Q: What is the target?

A: It is TrmO, a tRNA (N6-threonylcarbamoyladenosine(37)-N6)-methyltransferase from Gammaproteobacteria, or possibly one domain of it. The site consists mostly of loops, with charged, polar and aromatic side chains.

Q: The target sequence is: MGLAALPGPASLAEGAADVVYAIRPIGWIRKDDDRTLIEVDERYQPALLGVEALDAIWVLYWFDRNDTPQQRAILQVHPRGNPENPLRGVFATRAPVRPNLIAMSRCRVLSVDGNRIEIDAIDAFPDTPVLDIKP

The starting binder is this nanobody: QVQLVESGGGLVQAGGSLRLSCAASGRTLSSYPVGWFRQAPGKEREFVAVVSRTGGDTDYAHSVKGRFTISRDNAKNTVYLQMNSLKPEDTAVYYCAVRQNFESASLEAYWGQGTQVTVSS

In silico complex, binder last:
Amino acid sequence: MGLAALPGPASLAEGAADVVYAIRPIGWIRKDDDRTLIEVDERYQPALLGVEALDAIWVLYWFDRNDTPQQRAILQVHPRGNPENPLRGVFATRAPVRPNLIAMSRCRVLSVDGNRIEIDAIDAFPDTPVLDIKP
Amino acid sequence: QVQLVESGGGLVQAGGSLRLSCAASGRTLSSYPVGWFRQAPGKEREFVAVVSRTGGDTDYAHSVKGRFTISRDNAKNTVYLQMNSLKPEDTAVYYCAVRQNFESASLEAYWGQGTQVTVSS
């Protein structure tokens, strides 16, 4: 019915390729005095119920310092930044330069206090936006 | 705000040794992978070595492998580059930089101001 009024499949494929999905931070990495914390936005504090019982969590975060058109257009890197290593596609690496700047780290849960999760360690810089947390 | 400070550079004879140090002000260096880079006059900055956050994994440029050793002492919040069997072609300003990822280069890293290493024949 409605699709009969649209151009053929090329229009749908083109539209799908241009679809944008929105993600907002749920928290931020904080590092101070040898402690590493995820400070969760207080709106999402109820979502932390049960996290204190987990041994570890996957922390998904955003490489916000690489968020430029130039860096998002990089599709191949030399691993470990060593130009003598064979070139690899970014999807075969965890390079911070990539089309969608999603990072992930598995972190041990040390404690949960209110909207703050203390974790053992994460390479992310302080104030890095956290997108999601999963067991 | 992170500021990295390199030290230990200087003038040394070919065949000699130097130990460079990298320390951070304002935050713990032990929370990050760290790389060493160098830039000779008229040349582009080049990769020298990298060490993981824990010190368990490293990588080196071929030109320095076997002569240079990157290491860290997280209790002292310091990363080192031990440079042995130095050659005139090792003459450069040496920089340390933190990374947000050991496995890949980052175009955004905190860099130090550098320390000069000069190797005379």
């Amino acid at each position: 019915m409605g699709l009969a009024a649209l151009p053929g499949p090329a229009s749908l494929a083109e539209g799908a390729a241009d679809v944008v999905y929105a993600i907002r931070p749920i928290g931020w990495i904080r590092k101070d005095d040898d402690r590493t914390l995820i400070e969760v936005d207080e709106r999402y504090q109820p979502a932390l119920l049960g996290v204190e019982a987990l041994d570890a969590i996957w922390v998904l975060y955003w490489f916000d310092r690489n968020d430029t058109p130039q860096q998002r257009a990089i599709l191949q890197v030399h691993p470990r930044g060593n130009p003598e290593n064979p070139l690899r596609g970014v999807f075969a690496t965890r390079a911070p330069v990539r089309p969608n700047l999603i990072a992930m780290s598995r972190c041990r849960v040390l404690s949960v206090d209110g909207n703050r999760i203390e974790i053992d360690a994460i390479d992310a810089f302080p104030d890095t936006p956290v997108l999601d947390i999963k067991p | 705000q992170v500021q990295l400070v390199e030290s230990g550079g200087g003038l040394v004879q070919a065949g000699g040794s130097l130990r460079l140090s990298c320390a951070a002000s304002g935050r713990t260096l032990s929370s990050y992978p760290v790389g060493w880079f160098r830039q000779a006059p008229g040349k582009e900055r080049e990769f020298v070595a990298v060490v993981s956050r824990t010190g368990g994994d490293t990588d080196y440029a071929h030109s320095v492998k076997g002569r240079f050793t990157i290491s860290r002492d997280n209790a002292k919040n310091t990363v080192y580059l031990q440079m042995n069997s130095l050659k005139p072609e090792d003459t450069a300003v040496y920089y340390c930089a933190v990374r947000q990822n050991f496995e890949s280069a980052s175009l955004e890293a905190y860099w130090g101001q550098g320390t000069q290493v000069t190797v005379s024949s």

How do they meet?

A: Structures and binding outcomes alike are computed here, with nothing measured. With each chain numbered sequentially, CDR1 lies by target D123 and F125, CDR2 and the nearby framework meet the target's R80 to N85 loop, and CDR3 spans both patches.

Q: What happens with the binder mutations R99K and N101Y?

A: Predicted affinity decreases. Binder R99 hydrogen-bonds to the backbone of target R80, while binder N101 only grazes the site. The variant has no reliable placement, so the cause is unclear, and the start remains the working design.

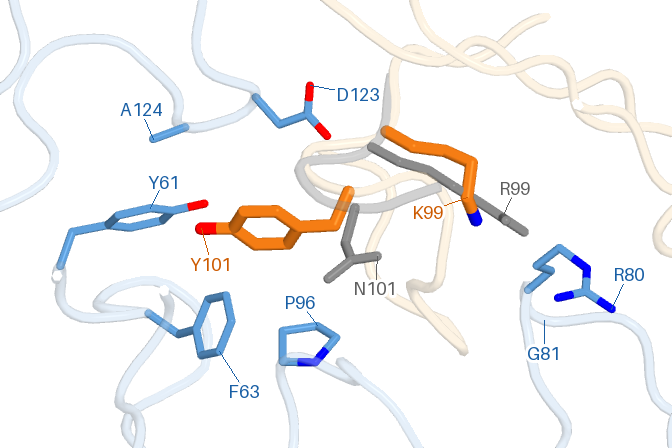
N101Y and R99K near target F63, R80 and P96, with old side chains gray, new ones orange and target residues blue. Here and below, any dashes link polar atoms that lie close in one sampled model; only those that persist from model to model count as bonds in the text.

Q: And Q100F with Y110F?

A: This step scores below the start. Binder Q100 hydrogen-bonds to target N66, and binder Y110 to target R65. Phenylalanine can make neither bond, a plausible cost, though the variant's position is uncertain.

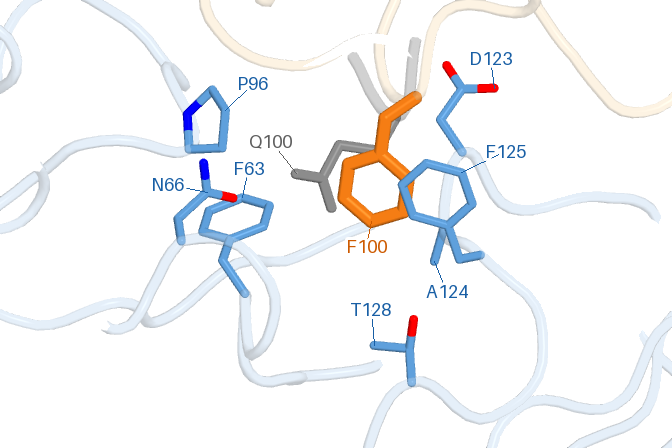
Q100F beside target F63, N66 and F125.

Q: What about R99A alone?

A: It is expected to reduce affinity. Alanine cannot supply the side-chain bond to target R80, which may matter in this sequence, but there is no dependable model of the complex to confirm that.

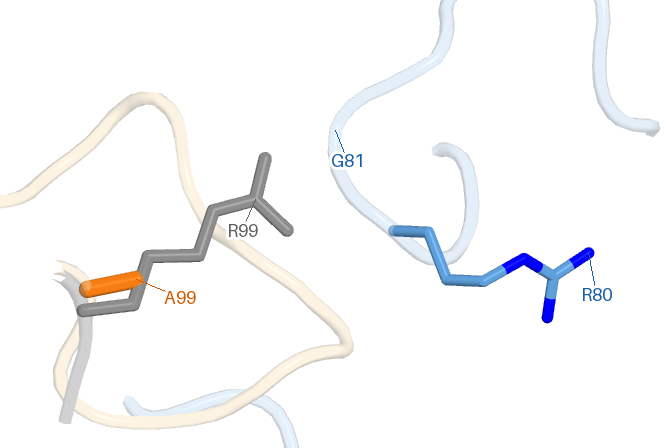
R99A near target R80 and G81.

Q: How do D59L and Y110W fare?

A: Predicted affinity decreases sharply. Binder D59 forms a salt bridge with target R80 and hydrogen bonds with target N82 and N85. Leucine offers none of these, and tryptophan lacks the tyrosine hydroxyl. Either change could be responsible, and the new contacts are unresolved.

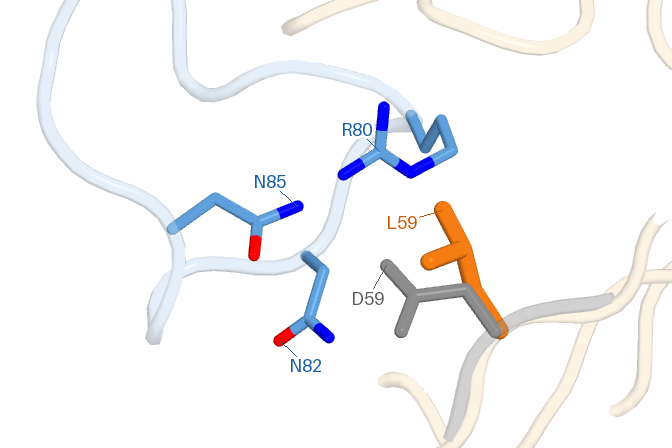
D59L laid onto the earlier design's pose, with target R80, N82 and N85.

Q: What do S31D and Y32F do?

A: Predicted affinity increases, and both enter the working design. Where serine made only glancing contact, binder D31 forms a salt bridge with target K31. Binder F32 keeps the contact with target F125 and also lies against target D123 and A124. Elsewhere, binder N101 settles against target P96, while binder R27 leaves target P126, and binder P33 and R53 lose their hold on target D123. The new charge pair probably helps, but the mutations are not tested separately.

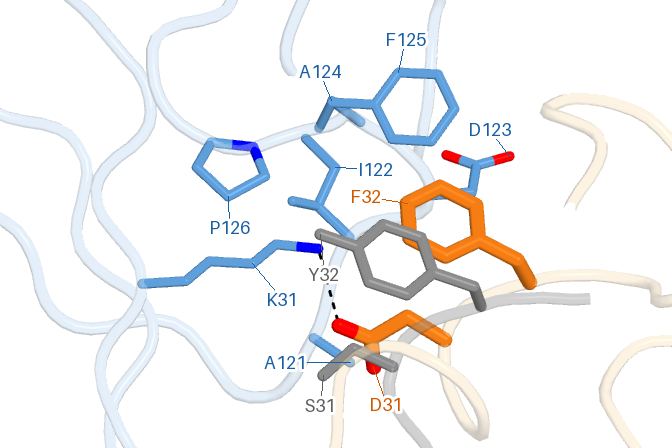
Y32F and S31D with target K31, D123, A124 and F125.

Q: And D59S?

A: It scores far below the working design. Serine still touches target R80 and bonds to target N82, but the salt bridge and the bond to target N85 disappear, as does binder L107's contact with target Q71. This single mutation suggests that a small polar group cannot replace the carboxylate.

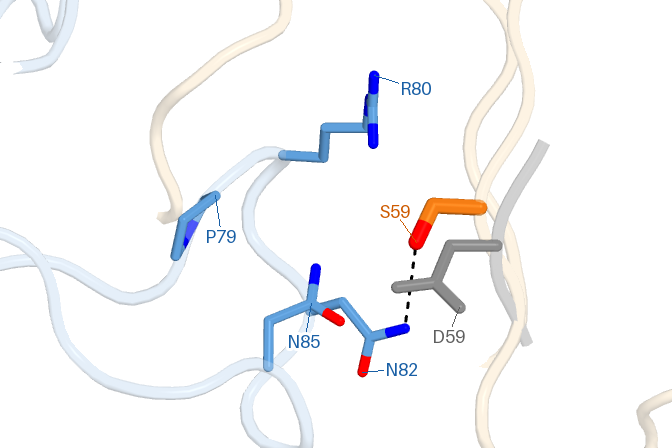
D59S beside target R80, N82 and N85.

Q: What comes of D31R with A109W?

A: They are expected to reduce affinity greatly. Arginine puts a positive charge where binder D31 paired with target K31, and tryptophan adds bulk where binder A109 rests against target F125. Repulsion and crowding are only inferences, since the variant cannot be placed reliably.

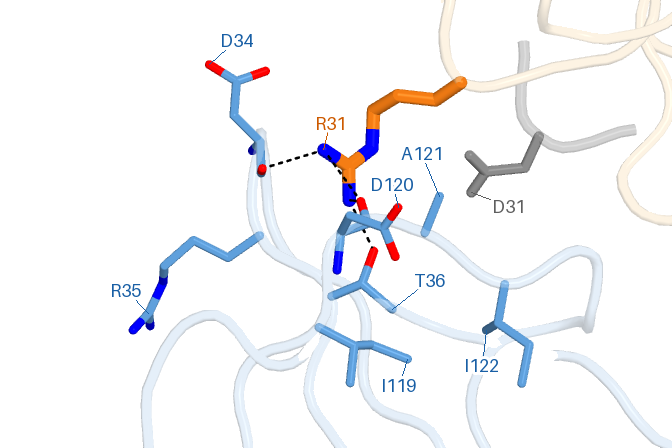
D31R with target D34, R35, T36 and D120.

Q: How about D59Y and E103K?

A: Predicted affinity decreases steeply. Binder D59 and E103 both form salt bridges with target R80. No trustworthy arrangement emerges, but removing both acids and adding a lysine probably suits that arginine poorly.

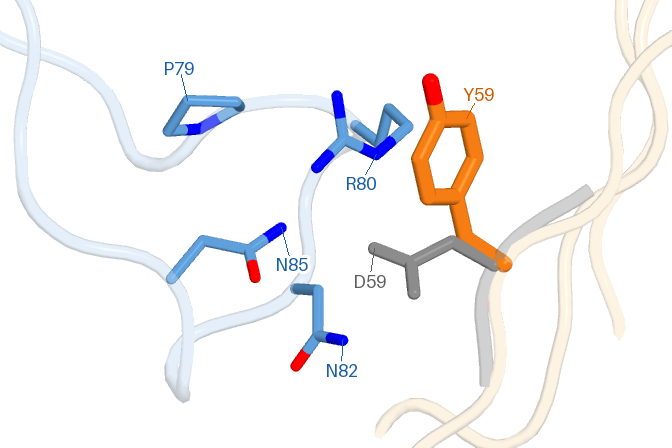
D59Y laid onto the earlier design's pose, near target R80, N82 and N85.

Q: What about F32Y with L107F?

A: This step scores above the working design and replaces it. The restored tyrosine hydrogen-bonds to target K31 while staying against target D123 and F125. At binder position 107, phenylalanine trades target Q71 for the hydrophobic I74 and V97. Binder S104 gains a backbone bond with target R80 and binder S106 meets target G81, while binder N101 loses its bond to target R94 and its packing with target P96. Either mutation could account for the gain.

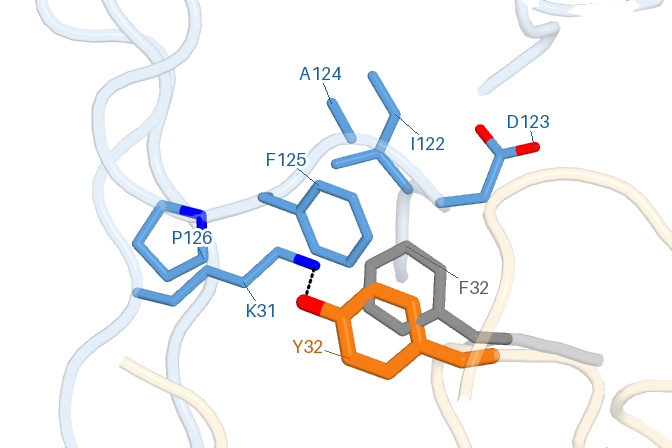
F32Y with target K31, D123 and F125.

Q: And D31E with R53G?

A: Predicted affinity decreases markedly, which the contacts do not explain. Glutamate keeps the salt bridge to target K31, and binder R53 only brushed target A121 to D123, where glycine makes no lasting contact. Glycine might loosen CDR2, but that is conjecture.

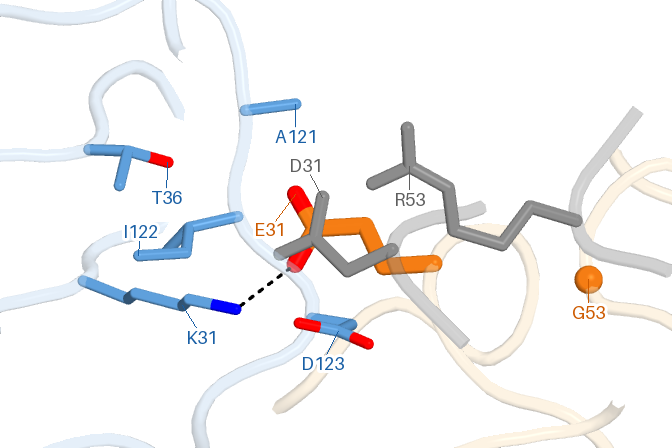
D31E and R53G near target K31, A121 and D123.

Q: What follows from R27W and Y110W?

A: The pair scores below the working design. Binder position 27 shifts from target K31 to target F125. Binder W110 still lies against target R65 and F125 but lacks tyrosine's hydrogen bond to R65, possibly part of the cost. Binder S104 also gains target P96, while binder S106 loses target G81.

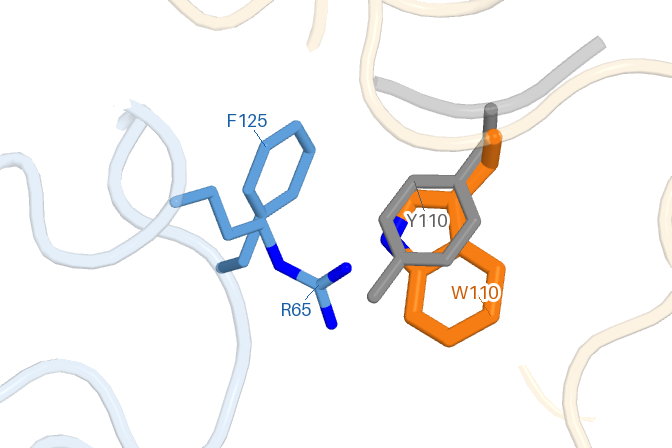
Y110W beside target R65 and F125.

Q: What does R99A do in the present working design?

A: Predicted affinity increases greatly, and the mutation is kept. Alanine gives up the bond to target R80 and has no stable contact itself, but CDR3 rearranges. Binder Q100 gains a hydrogen bond to target Y61 and contact with target D123, and binder A105 moves from target V77 to R80. Binder S104 loses its backbone bond to target R80, and binder S106 leaves target G81. The same mutation scored below the start, so the intervening S31D and L107F presumably let the loop benefit from a smaller residue.

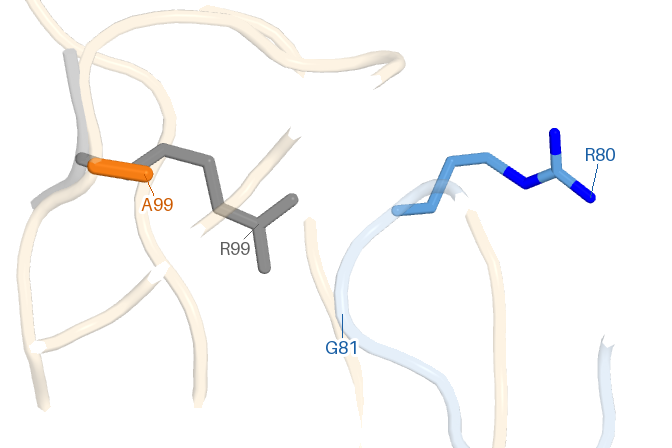
R99A with target R80 and G81.

Q: How do D31N and Y32R compare?

A: They score far below the new working design. Asparagine lacks the charge that pairs with target K31. Arginine brings a like charge near that lysine and replaces a tyrosine that bonded to it and to the backbone of target A124. These are likely costs, although the variant's binding mode is uncertain.

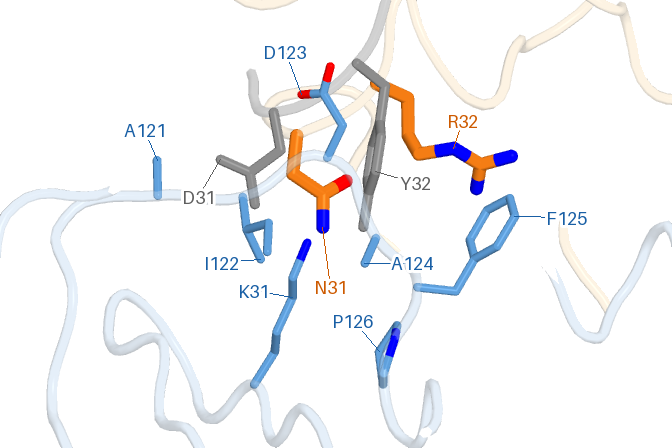
Y32R and D31N near target K31, A124 and F125.

Q: And D59V with N101Y?

A: This step is expected to reduce affinity substantially. Binder N101 hardly reaches target R94, whereas binder D59 holds a polar network that valine cannot reproduce. The variant has no reliable placement and tyrosine may contribute, but the result fits the other D59 replacements.

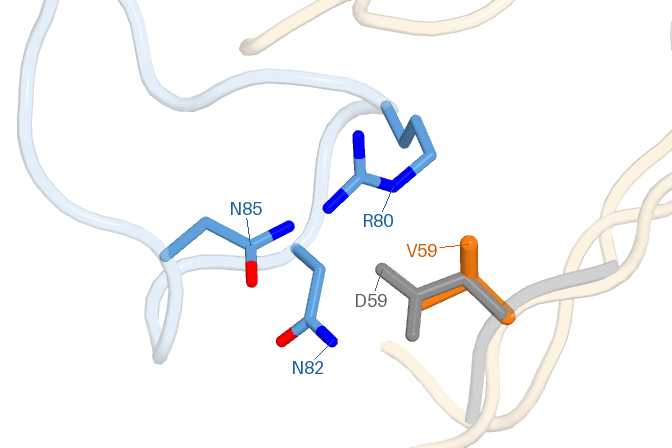
D59V laid onto the earlier design's pose, beside target R80, N82 and N85.

Q: What about F107L?

A: Predicted affinity decreases sharply. Binder F107 now only skims target R80 and G81, and leucine actually packs against target V97. However, binder Q100 loses its bonds to target Y61 and the D123 backbone, and added packing by binder S104 and Y110 does not compensate. The phenylalanine may therefore act indirectly, by supporting the shape of CDR3.

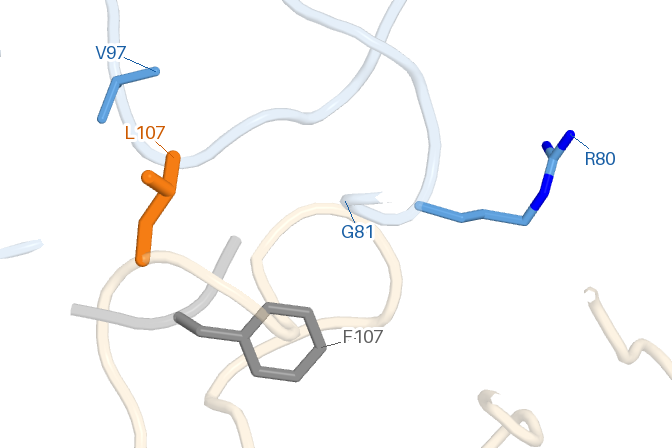
F107L with target R80, G81 and V97.

Q: Which design is best overall?

A: The one carrying S31D, R99A and L107F, which scores far above the start and has a confidently predicted interface: QVQLVESGGGLVQAGGSLRLSCAASGRTLSDYPVGWFRQAPGKEREFVAVVSRTGGDTDYAHSVKGRFTISRDNAKNTVYLQMNSLKPEDTAVYYCAVAQNFESASFEAYWGQGTQVTVSS

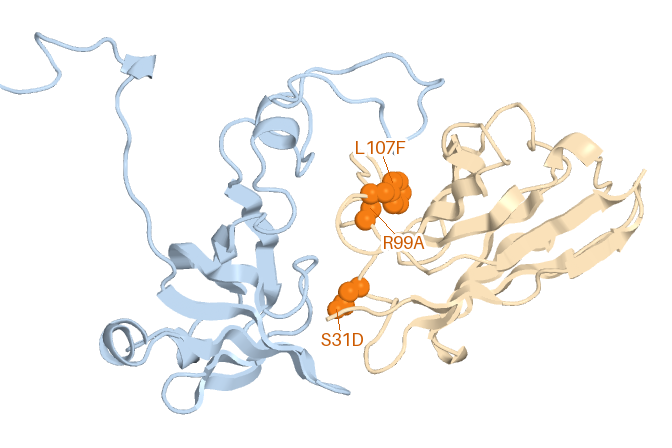
The whole final complex, with the target pale blue, the binder pale orange and side chains that differ from the start as orange spheres.

Q: What does this target want from a binder?

A: The predictions favor acids facing its basic residues: binder D59 and E103 at target R80, and binder D31 at target K31. The evidence is clearest for D59. They also favor tyrosines at binder positions 32 and 110, which combine hydrogen bonds with packing around target F125, and glutamine at 100, reaching target Y61 and D123. Within CDR3, they prefer phenylalanine at 107 and alanine at 99, the latter seen only with the other retained mutations present.

They disfavor neutralizing or reversing those acids, or swapping hydrogen-bonding side chains for hydrophobic bulk, though much of that evidence comes from paired mutations. They also caution against trimming a residue such as binder F107 merely because it has little contact with the target.